Side-chain swaps in an antibody Fv against a Leptospira OmpA-like domain-containing protein

Target sequence: MVESVVYFQAGESKLEHQQILKLKEWMSPFLNQNLDSVLLVGSADRSGNLAKNRKLVKERIQNIRQVLLSLGIDSQVLQSESLEPIFGRTAEERKLFRSVGIKLSISE

Starting heavy (HC) and light (LC) variable domains, each numbered sequentially: VH: QVQLVQSGAEVKKPGASVKVSCKASGYNFGVYILNWVRQAPGQGLEWMGLIIQFFGYINYAQKLQGRVTMTTDTSTSTAYMELRSLRSDDTAVYYCARSLDGSSFAYWGQGTLVTVSS VL: DIQMTQSPSSLSASVGDRVTITCKASQNIGSYLGWYQQKPGKAPKRLIYSADTLQSGVPSRFSGSGSGTEFTLTISNLQPEDFATYYCQQGNDYPYTFGQGTKLEIK

In silico complex, binder last:
């Protein structure tokens, strides 16, 4: 199973240039393999407004999706799930939940 | 269709351990929050903790800290709850339950009766 | 820990009645409250989440209201299948906690 996680600052959904480069570099060895699916799992911590957090989650997923499409990933294998905002008691927990997880399924 | 199917009833002696399984189907295992909740005979519901496998995140109810371990096996889509150093007041029905809205449990397993008696 | 106190502990009512069950939280929990129905020998079934949102497949005679520290479950036009125990549960802060339950008996 192949997984990566992209983290975001509170209230932000934009990918910085270095994050885009790291994502492309991480994805590179899988681009010529038989990808069955690419699952994007977006999340946010519960800080702030619920409607805003739900929108942040969708924007984070969309921004990652666009990078993957730019690499030639077939849109038919891209799947996404939006989690409801997760309660994090500590700053470390809240950082953990401000993220998009990426899970690859590769057939032999 | 989301289903959570738990292992069968167990009878244990005080001081033993029990490991209850919860097999999930119909969703991406490990992404969603899986909770464990127990109910002593004739009593209310007690939250035991949760696990989010994807984040490597676990939160145990403080009352049970040190005696409980929650794990997952993604290859079989199965979660496990192990309770050690069993006492008679651990006799209960143990449920796994899936949280989707971040705070409450939409889907429940059928329950596993664990009886602790001498 | 956040204490959840339900009232009443039990009640009896007739088919067709309207009943209310109250749940009080020891701290502000916003709208992070669920309501569950449990029948003997069965797992709890979620009726309401986020304090006032009806679970898909649950009859519209069930409704929830409240925010902060006081919440109400209302069952209108009570049916024989509504005989059960009802629990509230807060999901605002760990550990998640349940009310002690309200047993609804149908006359």

All structures and binding changes here were predicted by computation, and none was confirmed by measurement.

Trial 1. With N to G at HC position 28, Y to R at LC position 32 and D to L at LC position 93, the variant was predicted to bind far worse than the starting design. Originally, HC N28 rested on target L39, LC Y32 lay against target R46, and LC D93 formed a salt bridge with target R89. No reliable pose emerged, so charge repulsion at R46 and loss of the salt bridge were only plausible causes.

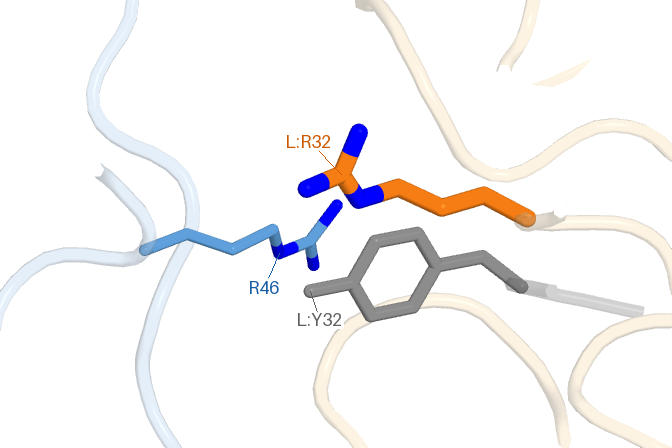
LC Y32R beside target R46, with the old side chain gray, the new one orange and the target blue. Each close-up shows one of several predicted models, with close polar atoms joined by dashes; some don't hold up in repeat predictions, and the text doesn't count them.

Trial 2. G to T at LC position 91 and P to Q at LC position 95 likely made binding neither tighter nor looser. T91 kept the backbone hydrogen bond to target R46, while Q95 lost proline's faint touch on target R89. LC Y94 gained packing on R89, perhaps offsetting the loss of LC D93's contacts and HC G102's bond to R46. The starting sequence remained the working design.

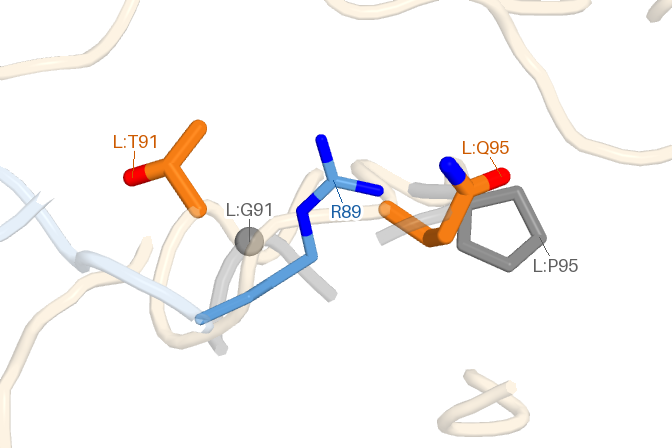
LC G91T and P95Q, shown with target R89.

Trial 3. The variant with N to R at HC position 28 and Y to F at HC position 57 behaved as an improved binder in the model. In CDR-H1, R28 kept the contact with target L39 and added a hydrogen bond to Q79 and a salt bridge with E81, so a long, positive side chain seemed to suit these strands. In CDR-H2, F57 gave up the hydrogen bond to target E93 but still packed against E93, L96 and F97. Both swaps entered the working design.

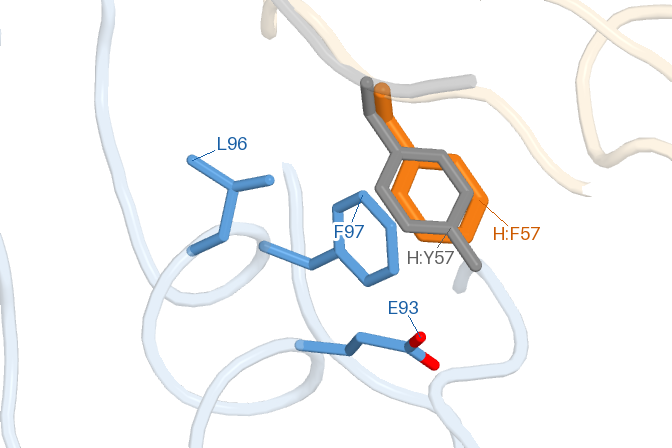
HC Y57F with target E93, L96 and F97.

Trial 4. Y to Q at LC position 32 and Y to V at LC position 94 together appeared strongly unfavorable to predicted binding. Q32 left target R46 for L50. Y94, in CDR-L3, had packed on target F87 and hydrogen-bonded to its backbone and to R89, whereas the short V94 only grazed F87. HC F55 also lost some packing. Removing either ring could have been responsible, and neither swap was kept.

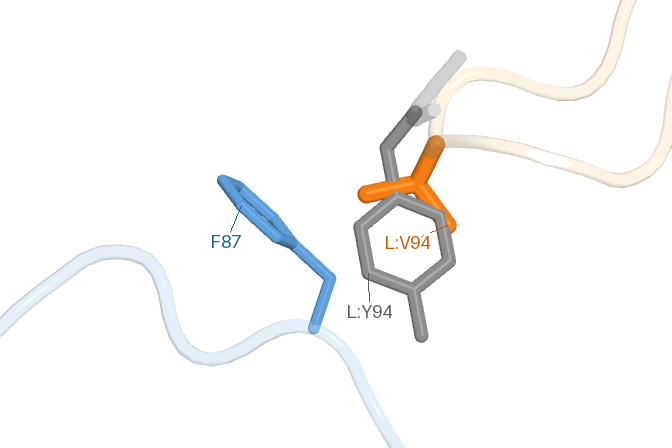
LC Y94V near target F87, with the old binder overlaid on the new pose.

Trial 5. For predicted binding, D to E at HC position 101 with N to G at LC position 92 was beneficial. D101 had packed on target E84, while E101 only brushed E84 and R54. LC position 92 stayed marginal to target R46 and F87. The gain may have been indirect, since HC S103 in CDR-H3 picked up a hydrogen bond to R46. Both swaps were carried forward.

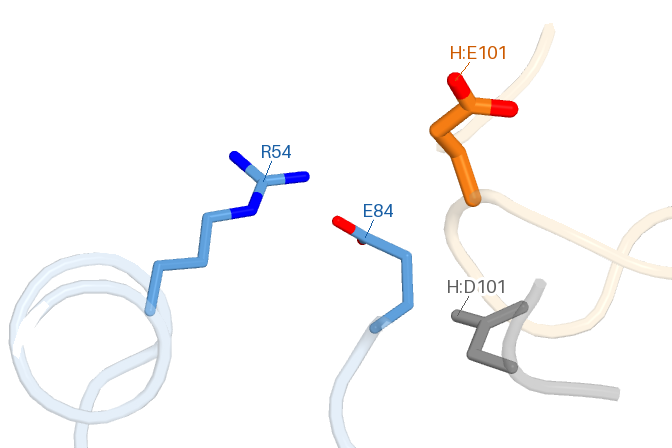
HC D101E near target R54 and E84, with the old binder overlaid on the new pose.

Trial 6. Next to the working design, the variant with F to E at HC position 55 was expected to bind far worse. F55 had sat among target L83, I86, L96 and F97. E55 retained the last two and hydrogen-bonded to S99, but HC Y32 lost its bond to target E81. A carboxylate is costly to bury among hydrophobic residues, which probably outweighed the new bond. F55 stayed.

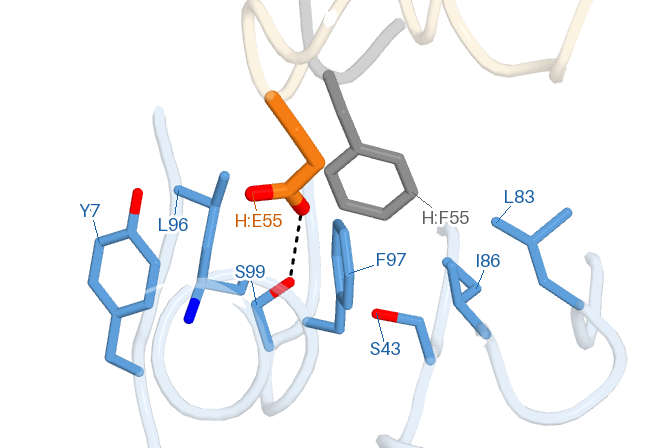
HC F55E with target residues including L83, I86, L96, F97 and S99.

Trial 7. G to W at HC position 102, Y to L at LC position 32 and Y to K at LC position 96 likely made a far looser binder. Beforehand, HC G102 skimmed target E84, LC Y32 lay on R46, and LC Y96 skimmed R46 and F87. The variant could not be placed with confidence, leaving crowding by tryptophan or lysine's charge near R46 as guesses. All three swaps were dropped.

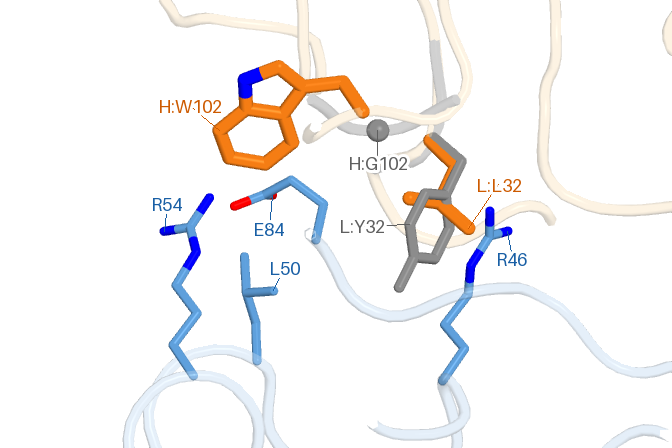
HC G102W and LC Y32L with target R46, L50, R54 and E84, the variant overlaid on the earlier design's pose.

Trial 8. Combining I to E at HC position 33, Y to F at LC position 32 and G to S at LC position 91 gave a modelled improvement. The contacts did not explain it: HC E33 still only grazed target I86, LC F32 still lay on R46, and LC S91 kept the backbone bond to R46. The retained packing did suggest that R46 needed no hydroxyl on that ring. All three joined the working design.

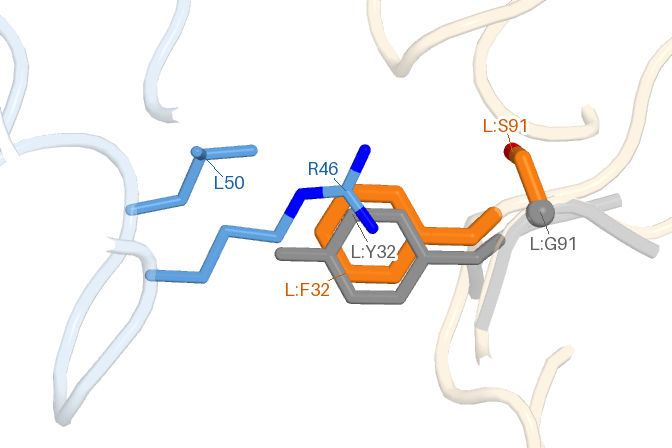
LC Y32F and G91S with target R46 and L50.

Trial 9. R to Y at HC position 28 with L to I at HC position 100 seemed inconsequential for predicted binding. Y28 lost the salt bridge but preserved the packing on target L39 and E81 and the hydrogen bond to Q79. I100, like leucine, hardly reached target E84. Reach and hydrogen bonding may therefore have mattered more than charge at position 28. The working design was unchanged.

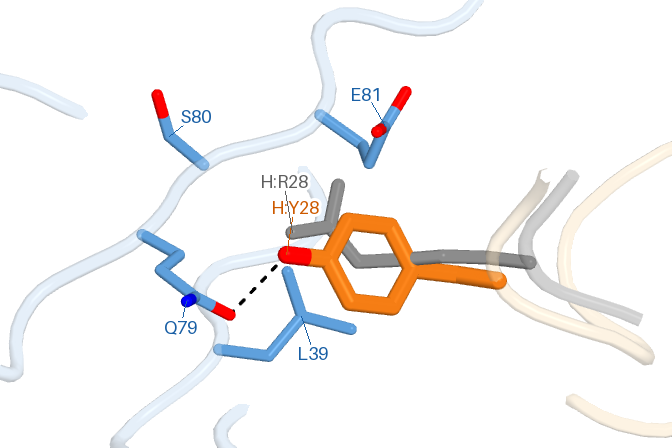
HC R28Y with target L39, Q79, S80 and E81.

Trial 10. Reverting F to Y at HC position 57 was harmful to computed binding. Tyrosine regained the hydrogen bond to target E93 and added L96 to the packing on E93 and F97, so the contacts alone would have suggested the opposite. Possibly the bond did not repay the cost of stripping water from both polar groups. This single swap supported keeping F57.

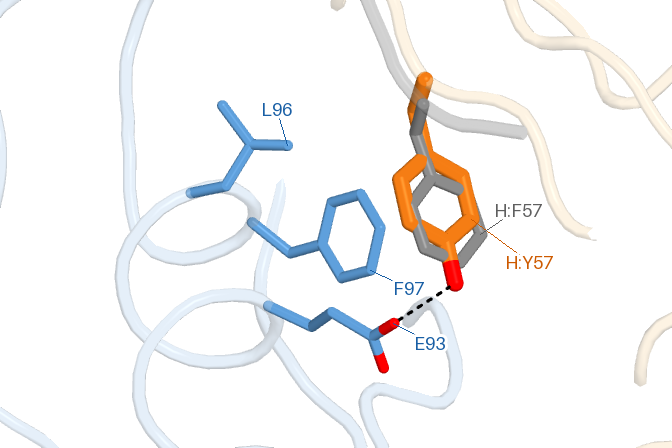
HC F57Y with target E93, L96 and F97.

Trial 11. With Y to I at LC position 94 and Y to K at LC position 96, predicted binding was far worse than for the working design. I94 still packed on target F87 and bonded to R89 through its own backbone, but could not hydrogen-bond to F87's backbone. Position 96 had no consistent target contact either way, though lysine might have disturbed the loop. Both swaps were discarded.

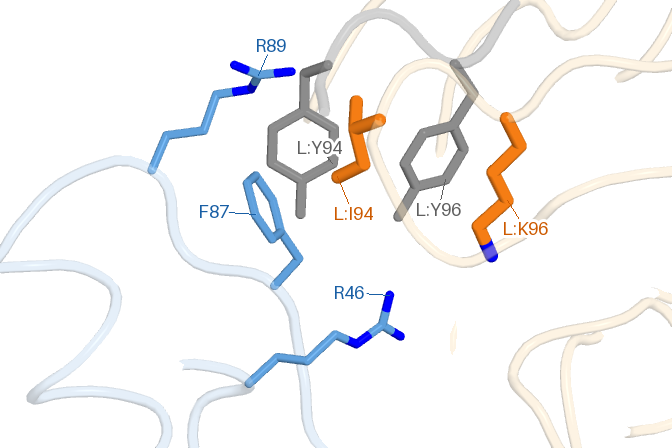
LC Y94I and Y96K with target R46, F87 and R89.

Trial 12. S to E at HC position 103 and Y to Q at LC position 94 likely loosened binding greatly. They removed the serine that bonded to target R46 and the ring that lay on F87. Glutamate might have paired with R46, but the model gave no dependable pose in which to check. Neither was retained.

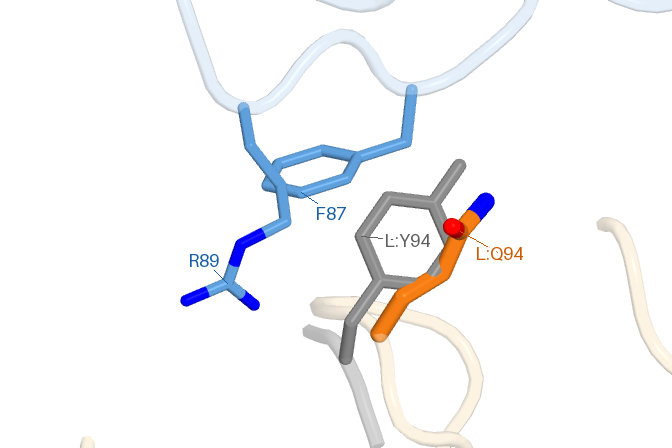
LC Y94Q with target F87 and R89.

Trial 13. The variant with F to W at HC position 54 behaved as a better binder in the prediction. F54 had covered target V41, G101 and K103, and W54 kept these while extending to L39. The broader indole probably covered more of the strand surface, where G101 has no side chain to obstruct it. W54 went into the working design.

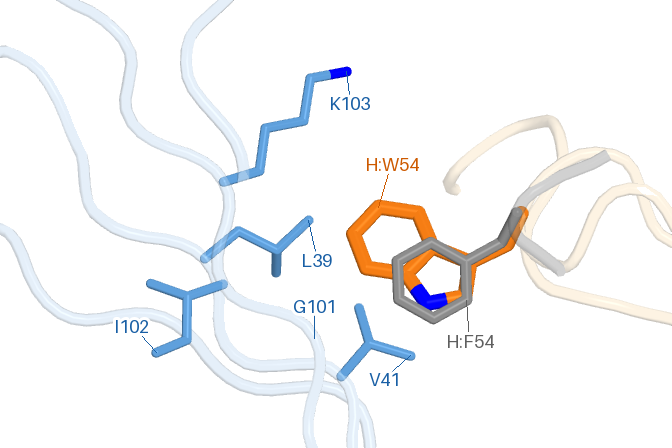
HC F54W with target L39, V41, G101, I102 and K103.

Trial 14. G to K at HC position 102 with Y to F at LC position 94 appeared unfavorable to modelled binding. HC K102 packed on target L50 but lost glycine's backbone bond to E84, and HC I52 came off target I86. LC F94 kept the F87 packing and R89 bond but lacked the hydroxyl for F87's backbone. The drop was milder than with other replacements of Y94, hinting that the ring helped, although each came with another swap. Both were set aside.

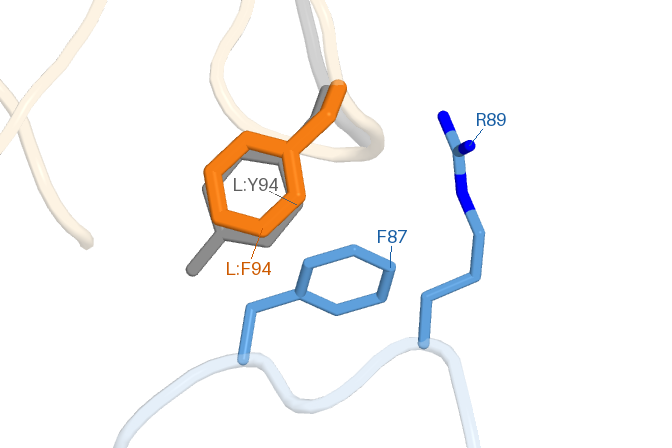
LC Y94F with target F87 and R89.

Trial 15. For predicted binding, Y to K at HC position 32 with F to E at HC position 55 was very harmful. HC Y32 had hydrogen-bonded to target E81 and, like HC F55, packed on L83. No trustworthy pose remained. E55 had already been costly alone, so lysine's share was unclear, and neither swap was kept.

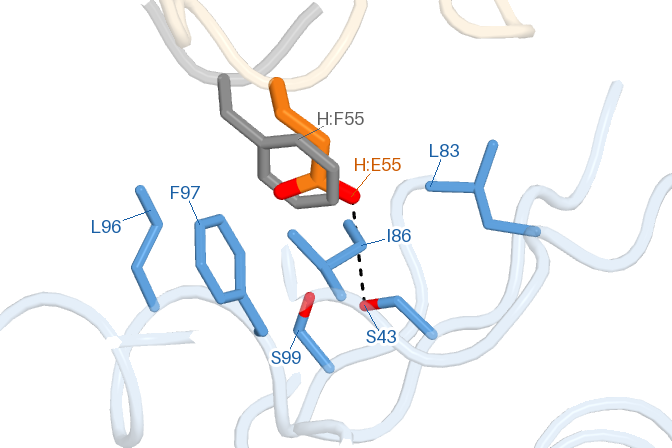
HC F55E with target S43, L83, I86, L96, F97 and S99.

The best design came from trial 13 and was predicted to bind far better than the start, with a confidently modelled interface. It carried HC R28, E33, W54, F57 and E101, plus LC F32, S91 and G92.

Final sequences: VH: QVQLVQSGAEVKKPGASVKVSCKASGYRFGVYELNWVRQAPGQGLEWMGLIIQWFGFINYAQKLQGRVTMTTDTSTSTAYMELRSLRSDDTAVYYCARSLEGSSFAYWGQGTLVTVSS VL: DIQMTQSPSSLSASVGDRVTITCKASQNIGSFLGWYQQKPGKAPKRLIYSADTLQSGVPSRFSGSGSGTEFTLTISNLQPEDFATYYCQQSGDYPYTFGQGTKLEIK

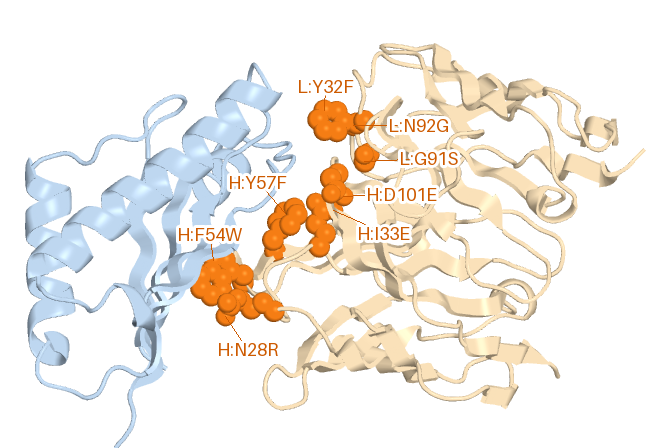
The final complex, with the target pale blue, the binder pale orange and the side chains changed from the start as orange spheres.

The predictions favored aromatic CDR-H2 side chains, the best-supported preference because single swaps tested it: HC W54 over target L39, V41, G101 and K103, HC F55 among L83, I86, L96 and F97, and phenylalanine rather than tyrosine at HC 57 beside E93. Around target Q79 and E81, they favored a long hydrogen-bonding residue at HC 28 (R or Y), alongside HC Y32.

On the evidence of combined swaps, they also favored an aromatic at LC 32 against target R46, small residues at HC 102 and 103, and LC Y94 against target F87 and R89. LC D93's salt bridge to R89 persisted in the final model but seemed less essential. The predictions argued most clearly against burying an acid at HC 55, and more tentatively against replacing LC Y94, losing the ring at LC 32 or putting lysine at LC 96.